User: I want to learn what makes an antibody Fv better against this target, a DUF488 domain-containing protein. Here are the two sequences.
Target sequence: MFKIKRVYDTPSKDDGFRVLVDRIWPRGLSKETARIDLWLREIAPSAGLRKWFGHDPAKWPTFKTRYEKELDSKSALIEELLTLEKNYGIVTLVYGARDTEHNNAVVLKEYLETRKKGRSLNNCSSH
Starting antibody, VH and VL: VH: QVQLQQSGTELMRPGASVKISCKAFGYNLRSEDINWMKQRPGQGLDWIGYIQLFIGYTTNNRKFKGKATLTVDRSSSTAYMELSSLTSEDSAVYYCARLDEDGGEGLYWGQGTLVTVSA VL: DIVLTQSPTYLAVSLGQRATISCRASESVLDYDDNELHWYQQKPGQPPKLLIYRADNLKSGIPARFSGSGSRTDFTLTINPVETDDVATYYCQQDYSTPITFGSGTKLEIK

The predicted pose of the binder on its target:
Amino acid sequence: MFKIKRVYDTPSKDDGFRVLVDRIWPRGLSKETARIDLWLREIAPSAGLRKWFGHDPAKWPTFKTRYEKELDSKSALIEELLTLEKNYGIVTLVYGARDTEHNNAVVLKEYLETRKKGRSLNNCSSH
Amino acid sequence: QVQLQQSGTELMRPGASVKISCKAFGYNLRSEDINWMKQRPGQGLDWIGYIQLFIGYTTNNRKFKGKATLTVDRSSSTAYMELSSLTSEDSAVYYCARLDEDGGEGLYWGQGTLVTVSA
Amino acid sequence: DIVLTQSPTYLAVSLGQRATISCRASESVLDYDDNELHWYQQKPGQPPKLLIYRADNLKSGIPARFSGSGSRTDFTLTINPVETDDVATYYCQQDYSTPITFGSGTKLEIK
């Protein structure tokens, strides 16, 4: 199961394996208080895409499409996240953005769940 | 307290390979990335790449493609960098570095490993 | 790749005076509210030591006479007042994007 959670919300045992998916470390948090199990900086949206998006909700549909295209070139990191979910049961994608609905973790979670479904469909014999 | 310990000076011949180590202390494998840098006298600092100690994924500077290979031994919290087909251009001090404890994305550096390749 | 241009290459400053070191990035290193530019001090035979992170944050344990300023592409390290312990080479570094890059360095001397 993949979950998302804002890094400034209190960590919980129900979070399972906690992966920070931002390029920038959360301001004002120590490693101990953030309780991050893995900081996966390279899965974050590119610097250019983040600058263009600027947290503008009007740009959300285009941001989602462009970030999904970036993720298509990061298959090794996607496979690591799927493996972590298999091994730990729960993986929480942790993010810093204030907008809980329009952020990179939302897109990444959906992307991972689509790939997980695609693996199940590919394993099914059709003929 | 010592956060990173690098292996000692290496005196090498051209054409050989060398593997240098960087051991992390006081931290688990899960959240550490080890960066590697090269410093030649009078030429400043070059970033070679980094490796994540828990999952072993790497991000490499294309400038060092085919020269430097990054690996990890999870059981000992130790990162390795192997330099292949050594030439005099590889003579440098090599540093490993990890993210500073309270310095954001700033780096904490190991003591350095001198590699000398004599013709 | 983001190129960092430091100036001056060499800087001689009298004890008790102000030293100013410049770093210019070929592209903006501002990620939302944070400039991903860091400053290091390196003394001969030692590794670099973090002084300032994210342009203007003083690292714990570094004297308050060190400060950083700037945003986007233009950054400054200031040492005021300069002391004998400050004789070193200073580097700026960005990690806004890979490859991580460094400035060419500024060597500070007491005149």
Where does the antibody sit?

Reply: On a strongly charged surface. The target offers basic residues (R23, R27, K31, R41, R50, K51), acidic ones (E32, D37, E42, E80) and greasy or aromatic patches around F17, I24, W25, L38, W39, A47 and L77. In the starting model, VH E32 forms a salt bridge with target K31, VH Y50 hydrogen-bonds to E42, and VH L99 packs on W39. On the light chain, VL D31 pairs with R50 and VL D34 with R27. Numbering runs sequentially along each chain. Structures and outcomes alike are computed, with no laboratory measurement behind them. Each variant is compared with the running best, which changes only when a variant beats it.

User: Does combining R to V at VH position 30 with I to A at VH position 55 improve binding to the target?

Reply: No, the prediction is that it makes binding far worse, so the starting design stays the running best. Before the change, R30 hydrogen-bonds to target Y88 and I55 packs on E80. The variant has no reliably modelled placement for either new residue, so its contacts can't be read. Losing a charged, polar side chain and shrinking a greasy one may both hurt, but the pair can't be separated.

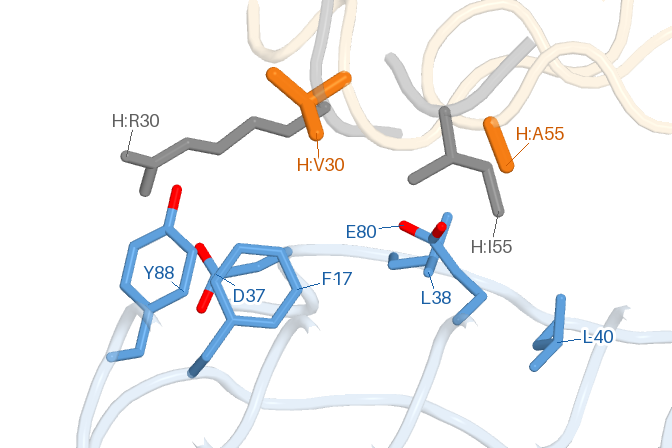
VH R30V and I55A near target F17, D37, Y88 and E80, with the old side chains in gray, the new ones in orange and the target's residues in blue. In every panel, a dashed line is a polar contact in that particular model; only those that persist from model to model count as bonds in the text.

User: Explain what Y to F at VH position 57, together with Y to G at VL position 96, does to the binding of the antibody.

Reply: It leaves predicted binding about unchanged, and the variant is not carried forward. F57 still packs on target E42 and L77, as Y57 does. VL Y96 packs on A47 and its backbone hydrogen-bonds to R23; G96 keeps only faint contact there, while the backbone of VL S28 gains a hydrogen bond to K51. Phenylalanine keeps the aromatic ring, which probably explains why the packing at position 57 survives.

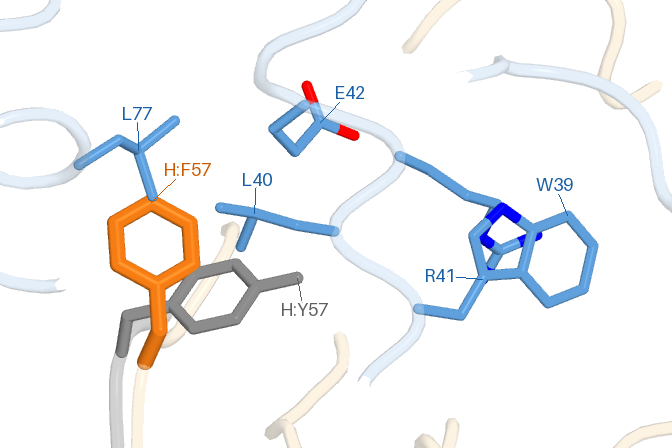
VH Y57F beside target E42 and L77.

User: Weaker or stronger: the antibody with G to M at VH position 104 and Y to S at VL position 32?

Reply: Stronger, by prediction, and plainly so; this variant becomes the running best. G104 has no steady contact with the target, whereas M104 packs on W25 and K31. VL Y32 packs on R50 and H55, and S32 only grazes H55. VH E105 also loses its contacts with I24 and the backbone of W25. The likeliest gain is the methionine's larger, greasy surface, but the two mutations were tried only together.

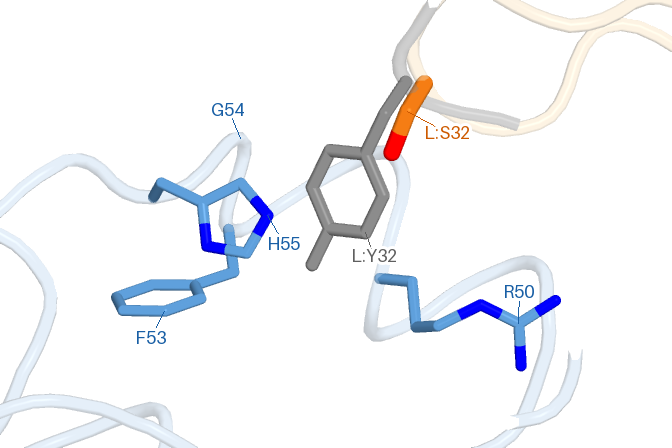
VL Y32S near target R50 and H55.

User: Does N to R at VH position 28 with D to F at VL position 95 improve binding?

Reply: No, it's predicted to be roughly neutral, so the running best stands. The side chain of N28 hydrogen-bonds to the backbone of target I36. R28 instead forms a salt bridge with D37, but also lies close to R35, a like charge. VL D95 gives up a backbone hydrogen bond to R23, and F95 packs on R41. One reading is that attraction to D37 is offset by repulsion from R35, though the light-chain change clouds it.

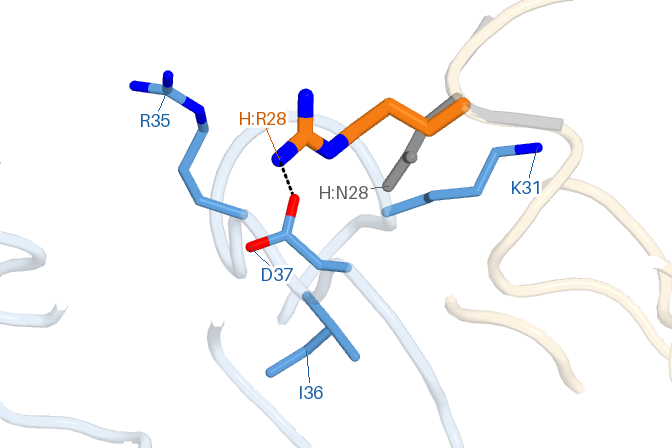
VH N28R near target R35, I36 and D37.

User: Explain what Y to T at VH position 27 does to binding.

Reply: It leaves predicted binding about the same, and Y27 is kept. Y27 packs on target K31 and E32, and its backbone hydrogen-bonds to K31. T27 keeps the backbone bond but loses the packing, as expected from a smaller side chain. Elsewhere, VL D33 gains a salt bridge with R27, which may help make up the loss.

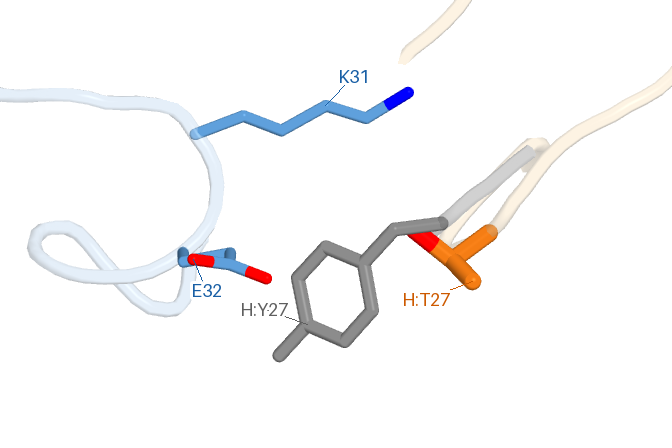
VH Y27T beside target K31 and E32.

User: Weaker or stronger: the antibody with D to E at VH position 33?

Reply: Neither, according to the prediction, so D33 stays. D33 only brushes target R41, while E33 forms a salt bridge with it. The longer acidic side chain plausibly makes that contact easier, yet the added salt bridge brings no clear gain. The contacts don't show why.

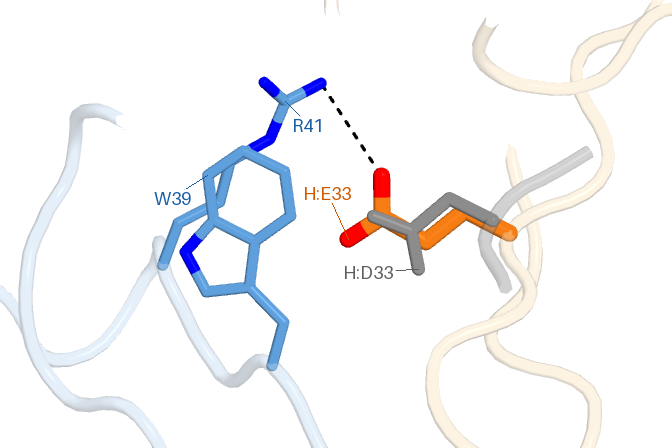
VH D33E facing target R41.

User: Does Y to R at VH position 50 improve binding?

Reply: Yes, the variant is predicted to bind better, and it becomes the running best. Y50 packs on target E42 and hydrogen-bonds to it. R50 replaces that with a salt bridge to E42 and packs on R41, although it sits near the like charges of R23 and R41. VL D95 also gains a salt bridge with R23. A positive side chain suits acidic E42, and that attraction probably outweighs the crowding of positive charge.

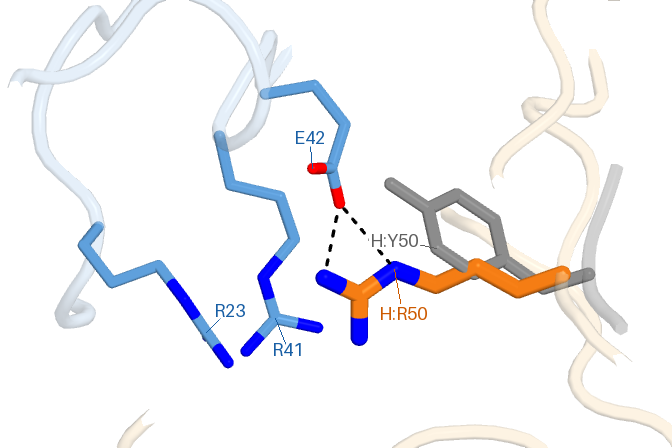
VH Y50R among target R23, R41 and E42.

User: Explain what D to G at VL position 33 plus Y to S at VL position 96 does to binding.

Reply: It leaves predicted binding about unchanged, and neither mutation is carried forward. VL D33 barely reaches target R27, and G33 has no steady contact at all. VL Y96 packs on A47 and hydrogen-bonds to its backbone; S96 hydrogen-bonds to K51 instead, and the backbone of VL S28 gains a bond to K51 too. New polar contacts may be standing in for the lost packing.

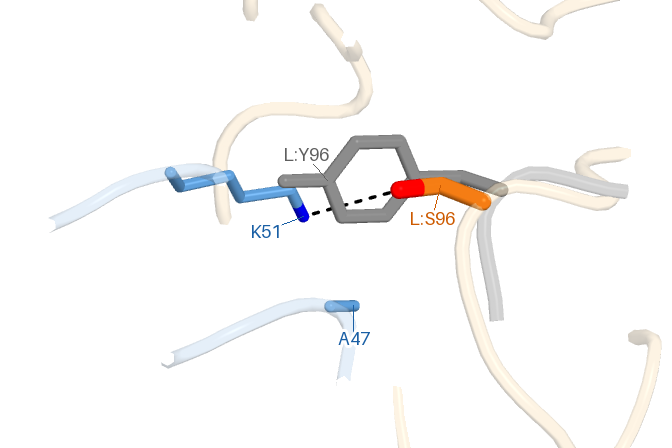
VL Y96S near target A47 and K51.

User: Weaker or stronger: the antibody with Y to R at VL position 96?

Reply: Neither; it's predicted to be about level with the running best, which remains. R96 still packs on target A47 but loses the hydrogen bond to that residue's backbone. On the heavy chain, Y27 stops packing on E32 and R50 stops packing on R41. An arginine is long enough to keep covering A47, which may be why so little changes overall.

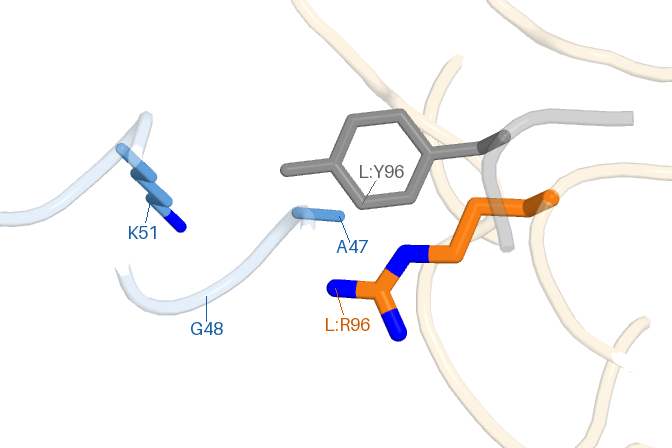
VL Y96R near target A47 and K51.

User: Does R to S at VL position 54 improve binding?

Reply: No, it's predicted to be roughly neutral, and R54 is retained. In the running best, VL R54 has only slight contact with target I24 and W25, and S54 has none that lasts. Meanwhile VH E101 gains packing and a salt bridge with K31, and VH R50 loses its packing on R41. Little was at stake at position 54, which fits the flat result.

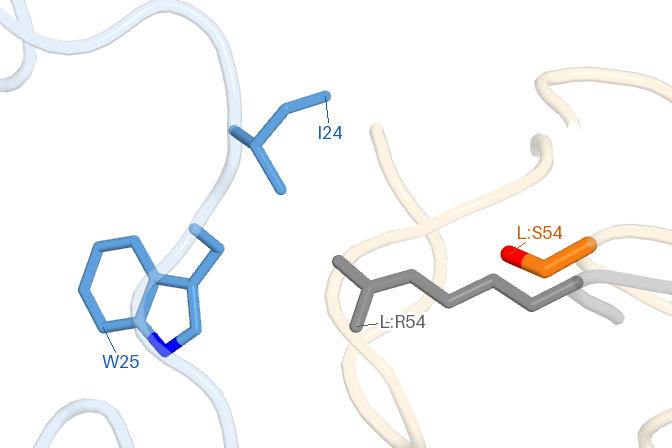
VL R54S near target I24 and W25.

User: Explain what R to S at VH position 50 with Y to R at VH position 57 does to binding.

Reply: It impairs predicted binding severely, so the running best is unchanged. R50 has a salt bridge with target E42 and packs on R41; S50 has no steady contact. R57 keeps the packing on E42 and L77 and adds its own salt bridge with E42. Other contacts vanish: the backbone bond from VH N28 to K31, VL E36's packing on I24, and VL D95's salt bridge with R23. Serine's short, uncharged side chain can't replace the arginine's charge, a likely part of the loss, but the two mutations aren't isolated.

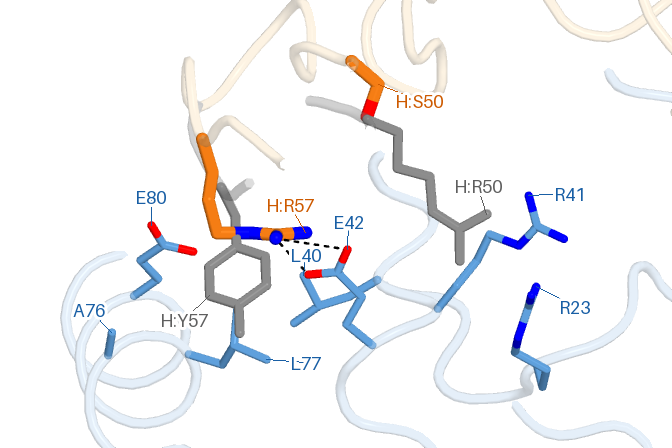
VH R50S and Y57R around target R41, E42 and L77.

User: Weaker or stronger: the antibody with L to E at VH position 99 and D to P at VH position 102?

Reply: Stronger, by prediction, and this variant becomes the running best. L99 packs on target W39. E99 keeps that packing, also packs on R41 and forms a salt bridge with it. D102 has no steady contact, while P102 shares a backbone-to-backbone hydrogen bond with K31. VH E101 gains a salt bridge with K31 as well. Acidic side chains suit this basic patch, which probably helps, though the credit can't be divided between the two mutations.

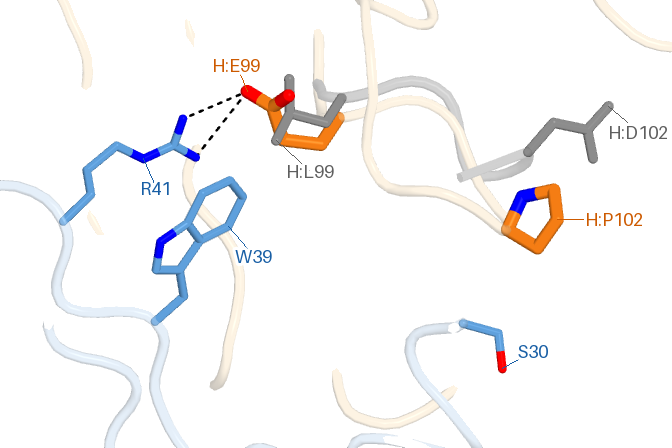
VH L99E and D102P near target W39 and R41.

User: Does E to D at VH position 32 with E to I at VH position 99 improve binding?

Reply: No, it's predicted to make binding far worse, and the running best stays. D32 keeps the salt bridge with target K31 but loses E32's packing on it. I99 has no steady contact, so the packing on W39 and the salt bridge with R41 both go. VH D100 picks up a salt bridge with R41 and VH S31 a hydrogen bond to K31, but VH Y27 and N28 lose contacts. Isoleucine has no charge to offer R41, a plausible part of the drop; the share due to E32D is unknown.

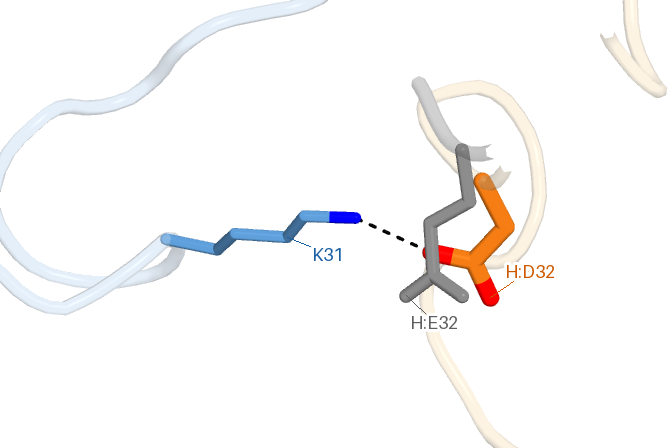
VH E32D beside target K31.

User: Explain what D to N at VL position 34 with T to E at VL position 98 does to binding.

Reply: It leaves predicted binding about unchanged, and the variant isn't adopted. VL D34 has a salt bridge with target R27, which N34 replaces with a hydrogen bond. VL T98 barely meets R23, while E98 forms a salt bridge with it. A charge lost at one position and gained at another may roughly cancel.

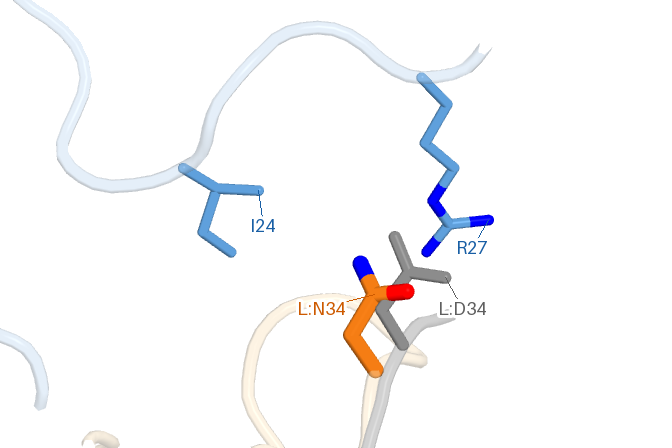
VL D34N near target R27.

User: So which design comes out on top, and how does it differ from the start?

Reply: The overall best carries Y50R, L99E, D102P and G104M in VH and Y32S in VL. It is predicted to be far better than the starting design, with a confidently modelled interface, though whether it really binds is unknown.
Final antibody, VH and VL: VH: QVQLQQSGTELMRPGASVKISCKAFGYNLRSEDINWMKQRPGQGLDWIGRIQLFIGYTTNNRKFKGKATLTVDRSSSTAYMELSSLTSEDSAVYYCAREDEPGMEGLYWGQGTLVTVSA VL: DIVLTQSPTYLAVSLGQRATISCRASESVLDSDDNELHWYQQKPGQPPKLLIYRADNLKSGIPARFSGSGSRTDFTLTINPVETDDVATYYCQQDYSTPITFGSGTKLEIK

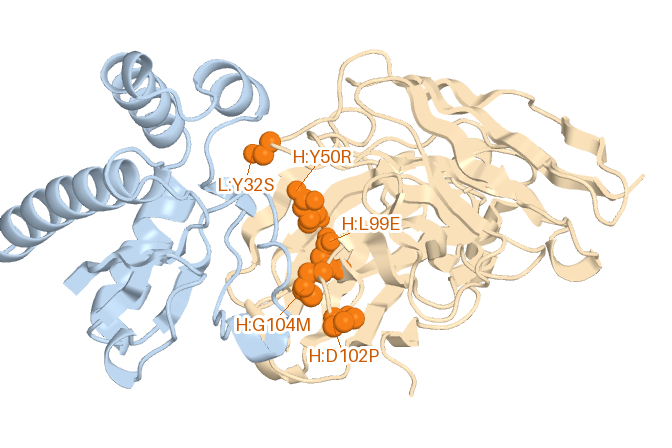
The whole final complex, with the target in pale blue, the antibody in pale orange and the side chains that differ from the start as orange spheres.

User: What does this target want from a binder?

Reply: The predictions favor a heavy chain that matches the target's charges while keeping its greasy contacts. At VH 50, a positive side chain facing E42 is the clearest lesson, because Y50R was tried alone and improved the prediction. Losing that arginine came with a severe drop, though alongside Y57R. At VH 99, glutamate suits W39 and R41 together; leucine served in the starting design, but isoleucine lost its contacts in a much weaker pair. At VH 32, glutamate both pairs with and packs on K31, so it is sensible to keep, although aspartate was never tested alone.

At VH 104, a large greasy side chain such as methionine can cover W25, K31 and W39. Proline at VH 102 accompanies a backbone bond to K31. Both came with other mutations, so their individual worth is uncertain. The same caution applies to VH R30 and I55, whose joint replacement was predicted to be very damaging.

Other positions look forgiving. VH 57 keeps its packing on E42 and L77 as tyrosine, phenylalanine or arginine, and VH 27 tolerates threonine. VL 96 accepts glycine, serine or arginine without a clear change, and VL 54 accepts serine. Avoid stripping charge from VH 50 or placing a side chain at VH 99 that can't engage R41 or W39. Nor should an extra salt bridge be assumed to help: D33E in VH gained one with R41 and stayed level.